# Mutating a nanobody against a primosomal protein N domain

The target is a primosomal protein N C-terminal domain-containing protein from a Clostridiales bacterium, possibly one domain of it: MYETENIIRKALNYPPYMDMLQIRILSYNEEKVKKVARKLKLTFDKMKEELLEKQREILENMNIDEDIRKRRIIEDNILKLKNMRIYDEVPFRIDKIMNQYYWKIIIKCNLNTYIAKAISYVVEKMGTDKDPLISVDLNPQNI

The starting binder is a nanobody, numbered sequentially along its chain: QVQLVESGGGLVQPGRSLRLSCAASGYDLPLYPNAWYRQAPGKQRELVASISLLSFLKYADSVKGRFTISRDNGKNTVYLQMNSLKPEDTAVYYCNVEKLKYWGQGTQVTVSS

A model of the two together, with the target as the first chain:
Amino acid sequence: MYETENIIRKALNYPPYMDMLQIRILSYNEEKVKKVARKLKLTFDKMKEELLEKQREILENMNIDEDIRKRRIIEDNILKLKNMRIYDEVPFRIDKIMNQYYWKIIIKCNLNTYIAKAISYVVEKMGTDKDPLISVDLNPQNI
Amino acid sequence: QVQLVESGGGLVQPGRSLRLSCAASGYDLPLYPNAWYRQAPGKQRELVASISLLSFLKYADSVKGRFTISRDNGKNTVYLQMNSLKPEDTAVYYCNVEKLKYWGQGTQVTVSS
Repeated sequence: MYETENIIRKALNYPPYMDMLQIRILSYNEEKVKKVARKLKLTFDKMKEELLEKQREILENMNIDEDIRKRRIIEDNILKLKNMRIYDEVPFRIDKIMNQYYWKIIIKCNLNTYIAKAISYVVEKMGTDKDPLISVDLNPQNI
Repeated sequence: QVQLVESGGGLVQPGRSLRLSCAASGYDLPLYPNAWYRQAPGKQRELVASISLLSFLKYADSVKGRFTISRDNGKNTVYLQMNSLKPEDTAVYYCNVEKLKYWGQGTQVTVSS
């Protein structure tokens, strides 16, 4: 019964369903992984802060008579951002093969296009060197 | 170990343009807001323009519409395009990383007939 009810809530997109993003940082060099993972965590924290500040600024400067739909979108973005959780980087369980070092960052958020684009921008900006390799797994089955 | 080197200043006539550059080494400028400040003789240093991590821009009211801050994403370089220069823009221009922790030597801009 509990699992059946969760399936129905997920299918109907009922609260409190939140998306989970797993950001994986991988290299044969552990120092590189730790440095990039820390830098990426701090960058996501700054991203959240900047997005909130911008949305609040837009809302504050918005005329009362402006489009109600636009206002609701901004308020929804603010709510989603306030509930966004960005967890500290942690080592990922070493998997079966190779001398590879994995670290992960978990982001829990009720995603929309606006927030997802910002996260993608950060990942792309930070992942230009290919070592460490940075990848994103949306709603991973294996954490 | 962070170095900030401003360049592009000079003496120009009113109405002309200058492009300032700030090259940084030894640190990750894109993580923190990058900014241009200026200090005229006898005045306090003031913010001219800033560009945030997500490229949100801020300008002093006195330079809006005339100055443009930009950044090269692949390089640690920040630019200030200064158009329609006025005598009031005469100052030493400094680039900065986050809350005045790192200052360059500055570059002199003089706008005079």

The site is a helical surface where the target's Lys39, Lys46, Glu50, Glu53 and Lys125 surround the less polar Met47, Leu51 and Tyr121. The binder approaches it mainly through its CDR1 and CDR2 loops. All structures and outcomes here are a model's predictions, unverified by experiment.

## Step 1: Asp28→Tyr + Leu53→Ser

The binder's Asp28, in CDR1, grazes the target's Lys39. Leu53, in CDR2, rests against the target's Thr43, Lys46 and Met47, with a backbone hydrogen bond to Glu50. If you make these mutations, predicted binding goes down. The model cannot place the variant reliably. Lost charge or lost nonpolar bulk could be responsible, and the starting design stays.

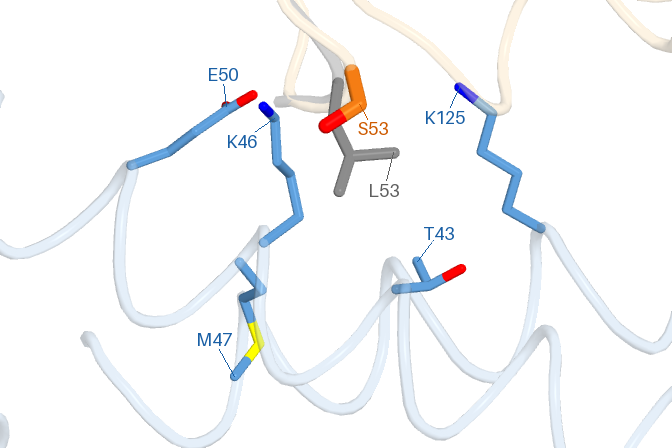
Leu53→Ser overlaid on the earlier pose near Thr43, Lys46, Met47 and Glu50, with the old side chain gray, the new one orange and target residues blue. In every panel, a dashed line is a polar contact in that particular model; only those that persist from model to model count as bonds in the text.

## Step 2: Leu31→Phe

Leu31, in CDR1, only brushes the target's Lys39 and Thr43. With this mutation, affinity will probably increase. Phe31 packs against the target's Lys46, while the binder's Pro30 meets Lys39 and its framework Arg71 hydrogen-bonds to Tyr121. A broad ring plausibly covers the hydrocarbon stem of a lysine better than leucine does. Phe31 is kept.

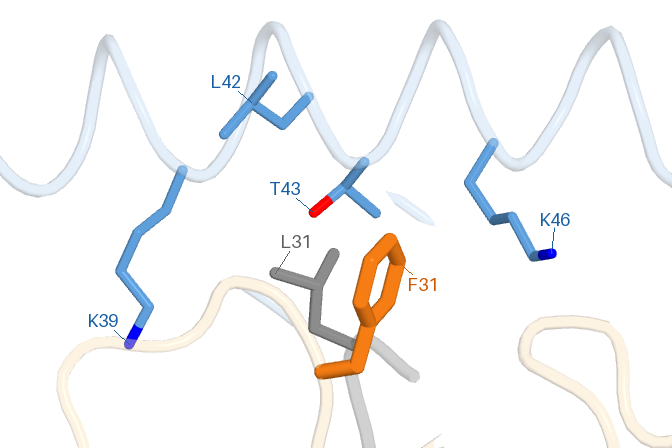
Leu31→Phe beside the target's Lys39, Leu42, Thr43 and Lys46.

## Step 3: Leu53→Tyr + Glu98→Lys

Leu53 lies against the target's Thr43, Lys46 and Met47, and Glu98, in CDR3, forms a salt bridge with Lys46. If both mutations are introduced, the predicted verdict is severe impairment. No dependable pose emerges. Tyrosine may crowd the interface, and Lys98 may repel the target's lysine. Neither is kept.

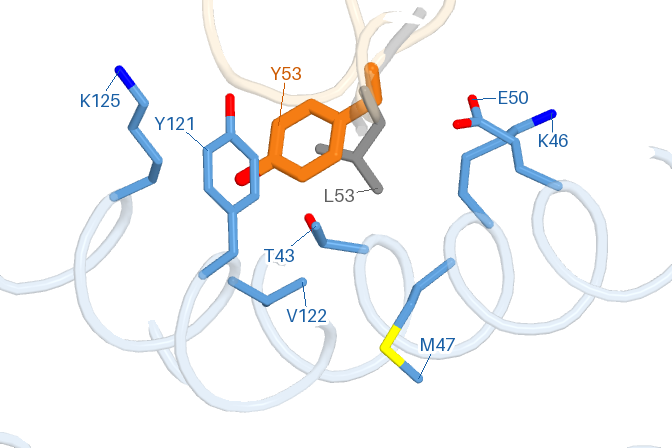
Leu53→Tyr among the target's Thr43, Lys46, Met47, Glu50 and Tyr121.

## Step 4: Glu98→Asp

This mutation shortens the acid that pairs with the target's Lys46. With it, the modelled binder appears to bind more tightly. Asp98 has no lasting target contact, but CDR1 rearranges: Asp28 pairs with the target's Lys39, Phe31 packs on that lysine, and the Pro30 backbone hydrogen-bonds to Lys125. Pro30 gives up its packing on Lys39 and Leu42, and Arg71 its bond to Tyr121. Local contacts do not explain the gain. Asp98 is carried forward.

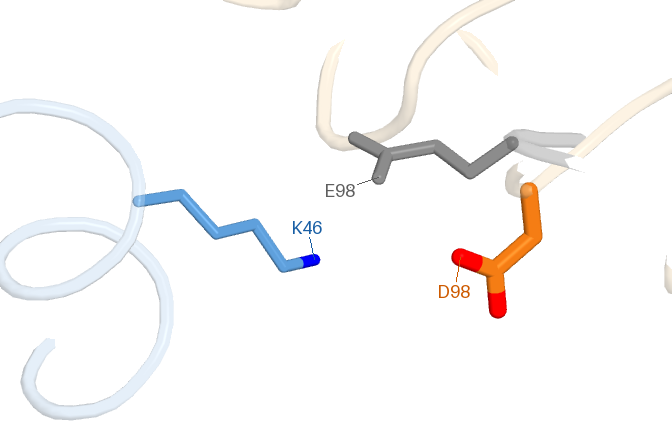
Glu98→Asp with the target's Lys46.

## Step 5: Pro30→Glu + Tyr32→His + Ser52→Gly

In CDR1, Pro30 bonds through its backbone to the target's Lys125, and Tyr32 leans on Lys46. Ser52, in CDR2, hydrogen-bonds to the target's Glu50. Once these mutations are introduced, the design becomes a tighter binder in the model.

Glu30 retains the backbone bond and adds packing and a salt bridge with Lys125. His32 still leans on Lys46, whereas Gly52 hardly reaches Glu50. The binder's Asp98 now pairs with Lys46 and its Phe56 meets Leu51, although its residues 31, 53 and 55 lose contacts. Better charge pairing may contribute, but no single mutation can take the credit. All three are kept.

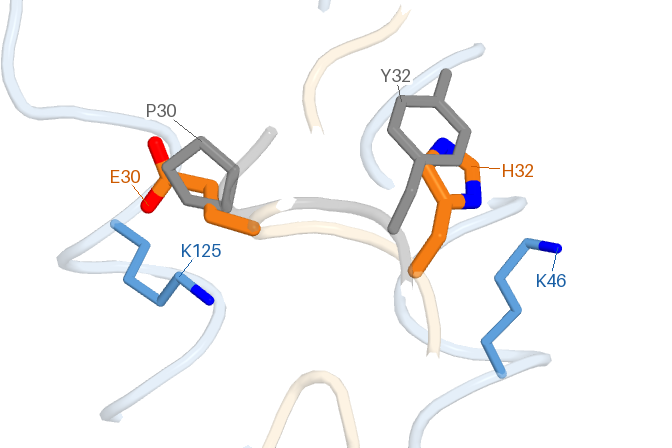
Pro30→Glu + Tyr32→His with the target's Lys46 and Lys125.

## Step 6: Glu30→Asp

Glu30 holds the target's Lys125 by packing, a salt bridge and a backbone hydrogen bond. If you shorten it to aspartate, predicted binding stays about level. Asp30 makes the same contacts, suggesting that either acid can reach the flexible lysine. The best design so far retains Glu30.

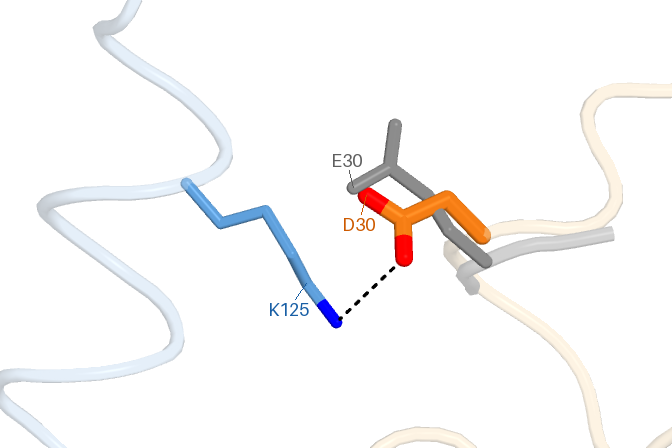
Glu30→Asp with the target's Lys125.

## Step 7: Leu53→Tyr

Leu53 now packs on the target's Lys46, and its backbone bonds to Glu50 and Lys125. In the event of this mutation, affinity will probably decrease sharply. The model finds no convincing pose, so tyrosine alone could account for step 3. Its long, rigid side chain may not fit where the backbone lies so close to the target. Leu53 stays.

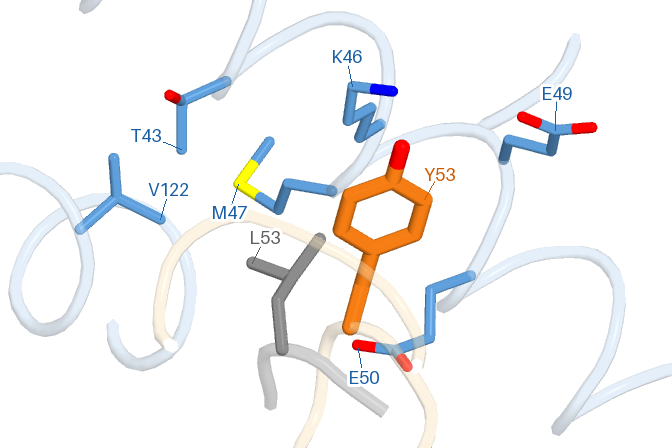
Leu53→Tyr overlaid on the earlier pose near the target's Thr43, Lys46, Met47 and Glu50.

## Step 8: Asp28→Glu + Leu100→Gly

Asp28 forms a salt bridge with the target's Lys39, while Leu100, in CDR3, has no persistent contact. If these mutations are introduced, the computed verdict for binding is improvement. Glu28 preserves the bridge, Gly100 has no steady partner either, and the binder's His32 gains a hydrogen bond to Lys46. A longer acid or a more flexible CDR3 might help the loops settle, but their effects cannot be separated. Both are kept.

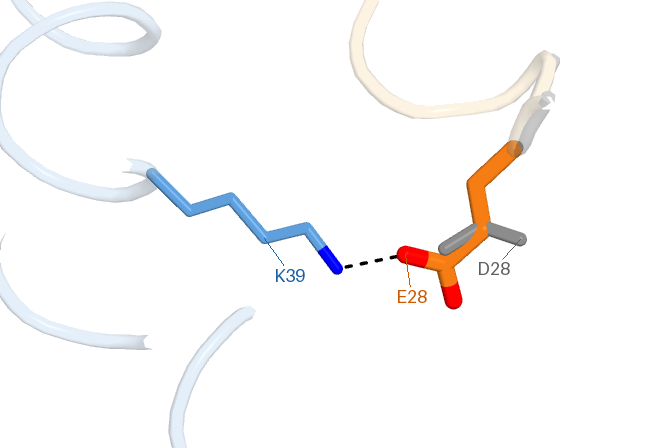
Asp28→Glu with the target's Lys39.

## Step 9: Glu28→Asn + Phe31→Leu + Leu54→Gln

Glu28 pairs with the target's Lys39, and Phe31 now lies against Lys39, Lys125 and Met126. Leu54, in CDR2, nestles among the target's Met47, Glu50, Leu51 and Tyr121, with a backbone bond to Glu50. With these mutations, the modelled binder appears to bind far less tightly. Its placement becomes uncertain. A charge, a ring and a hydrophobic side chain vanish together, so the cause is ambiguous. None is kept.

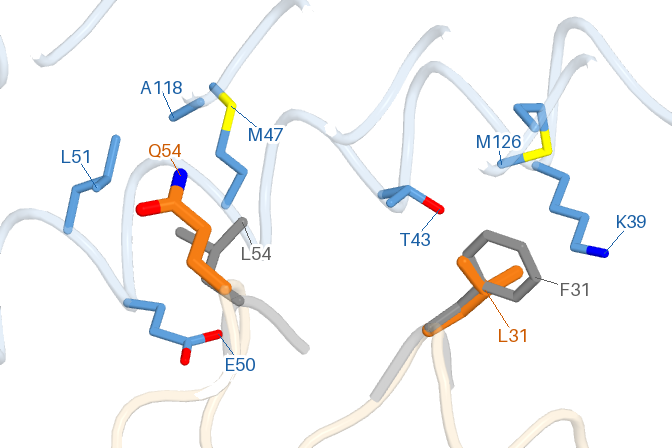
Leu54→Gln + Phe31→Leu overlaid on the earlier pose near the target's Lys39, Met47, Leu51 and Met126.

## Step 10: Phe31→Ile

Phe31 spans the target's Lys39, Lys125 and Met126. Once isoleucine replaces it, the design is predicted to become a much weaker binder. Ile31 packs on Lys39 and Thr43 but no longer on Lys125 or Met126. Hydrophobicity seems insufficient without the ring's reach, and Phe31 stays.

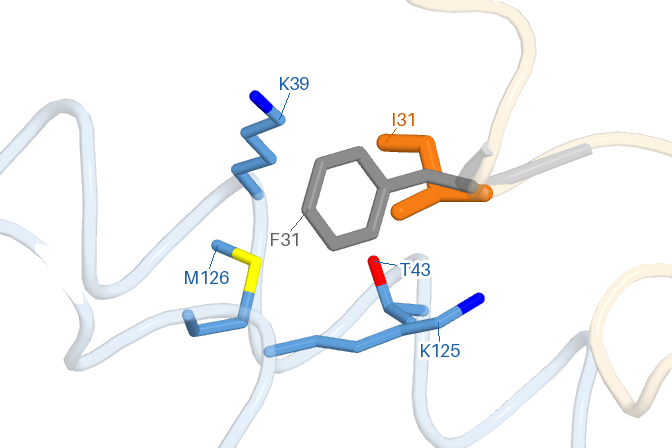
Phe31→Ile among the target's Lys39, Thr43, Lys125 and Met126.

## Step 11: Phe31→Gln

Here an amide replaces the ring that covers the target's two lysines and Met126. If you make this mutation, predicted binding goes down steeply. No reliable pose results. Glutamine has length but presumably lacks the broad nonpolar face needed, so it is discarded.

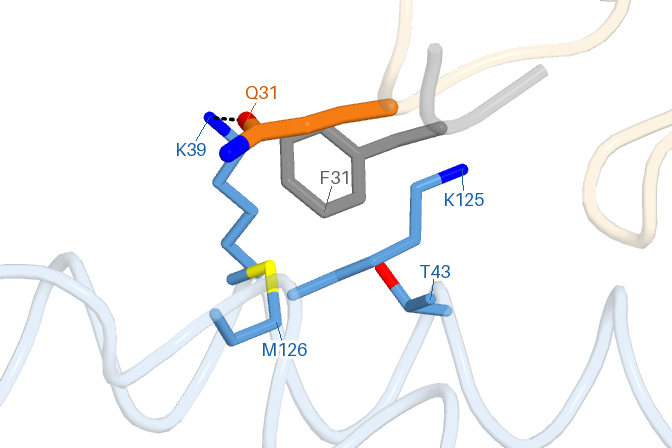
Phe31→Gln among the target's Lys39, Thr43, Lys125 and Met126.

## Step 12: Leu54→Asn

Leu54 sits against the target's Met47, Glu50, Leu51 and Tyr121. In the event of this mutation, affinity will probably fall a long way. The model cannot settle on a pose. Asparagine resembles leucine in shape, but burying its amide among nonpolar groups likely sacrifices hydrogen bonds to water. Leu54 stays.

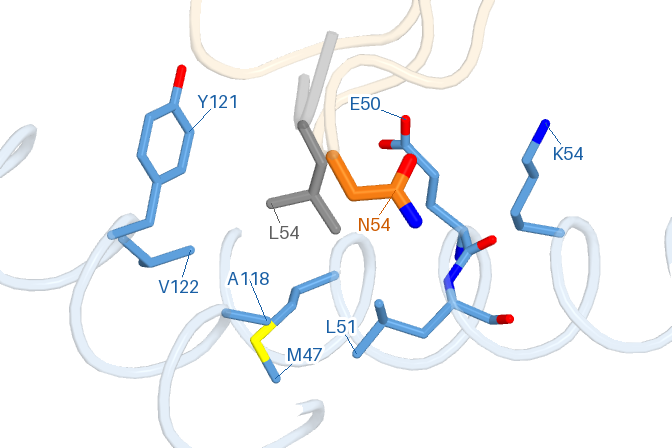
Leu54→Asn overlaid on the earlier pose near the target's Met47, Glu50, Leu51 and Tyr121.

## Step 13: Leu54→Ser

This mutation puts a small hydroxyl side chain where leucine meets the target's Met47, Leu51 and Tyr121. If it is introduced, the expected verdict for binding is major impairment. Again there is no trustworthy pose. Serine, like asparagine, probably cannot supply the hydrophobic packing, and it is dropped.

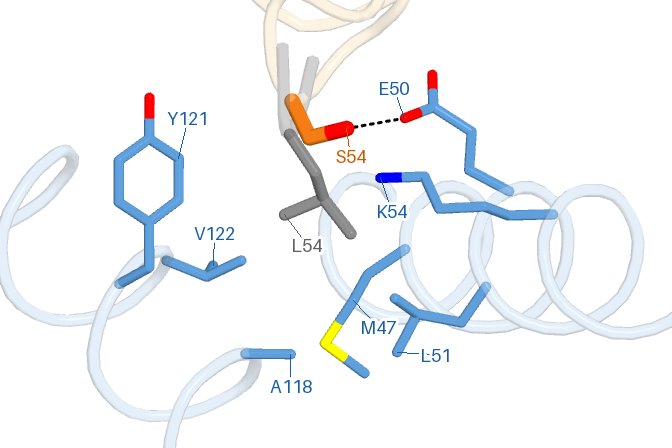
Leu54→Ser among the target's Met47, Glu50, Leu51 and Tyr121.

## Step 14: Phe31→Asn + Ser55→Gly + Phe56→Trp

Phe31 covers the target's Lys39, Lys125 and Met126. In CDR2, Ser55 skims the target's Glu50 and Tyr121, and Phe56 packs on Glu50, Leu51 and Lys54. With these mutations, the modelled binder appears to bind much less tightly.

Asn31 only grazes the ring's former partners and Thr43, and Gly55 brushes Tyr121. Trp56 keeps its predecessor's contacts and adds Tyr114, while the binder's Leu53 shifts its packing from Glu50 to Thr43. Losing Phe31 is a likely cause, given steps 10 and 11, but the CDR2 mutations are not tested alone. All are discarded.

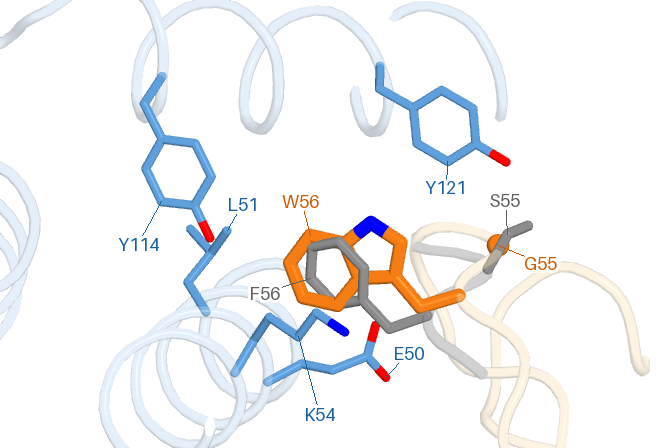
Phe56→Trp + Ser55→Gly near the target's Glu50, Leu51, Lys54, Tyr114 and Tyr121.

## Step 15: Phe31→Val

Valine replaces the ring lying against the target's Lys39, Lys125 and Met126. Once it is introduced, the design becomes a far weaker binder by prediction. Like isoleucine, Val31 packs only on Lys39 and Thr43, apparently too short to span the site. Phe31 stays.

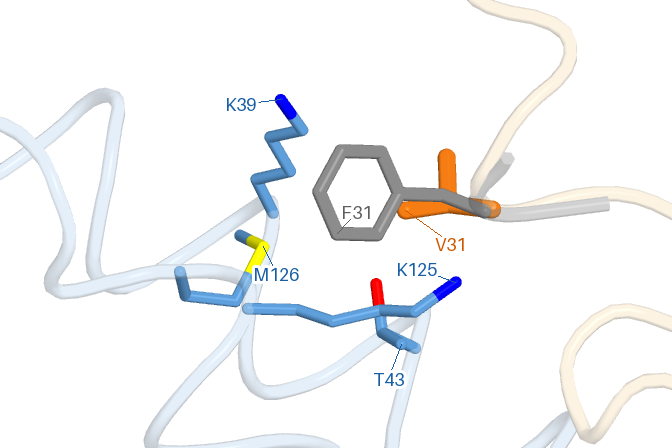
Phe31→Val among the target's Lys39, Thr43, Lys125 and Met126.

## What this target wants

The best design overall comes from step 8 and carries Asp28→Glu + Pro30→Glu + Leu31→Phe + Tyr32→His + Ser52→Gly + Glu98→Asp + Leu100→Gly. Its interface is modelled confidently, and it is predicted to bind far better than the starting design.

Its sequence is: QVQLVESGGGLVQPGRSLRLSCAASGYELEFHPNAWYRQAPGKQRELVASIGLLSFLKYADSVKGRFTISRDNGKNTVYLQMNSLKPEDTAVYYCNVDKGKYWGQGTQVTVSS

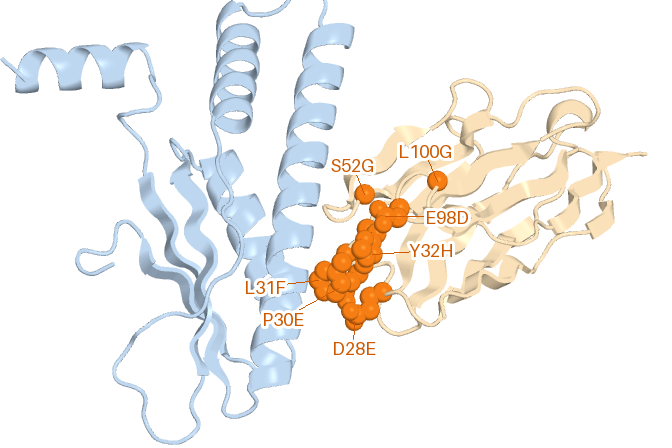
The final complex, with the target pale blue, the binder pale orange and side chains that differ from the start as orange spheres.

The predictions favor a hydrophobic center on the binder: phenylalanine at 31 across the target's Lys39, Lys125 and Met126, leucine at 53 against Lys46, Met47 and Glu50, and leucine at 54 against Met47, Leu51 and Tyr121. The binder's Phe56 extends this packing to the target's Lys54.

Around that center, the favored design matches charges. Binder acids at 28, 30 and 98 meet the target's Lys39, Lys125 and Lys46, respectively, with either acid serving at 30. The binder's His32 also bonds to Lys46, and its Lys99 pairs with the target's Glu53. The predictions argue against smaller aliphatic or polar side chains at binder position 31, tyrosine at 53, and polar side chains at 54.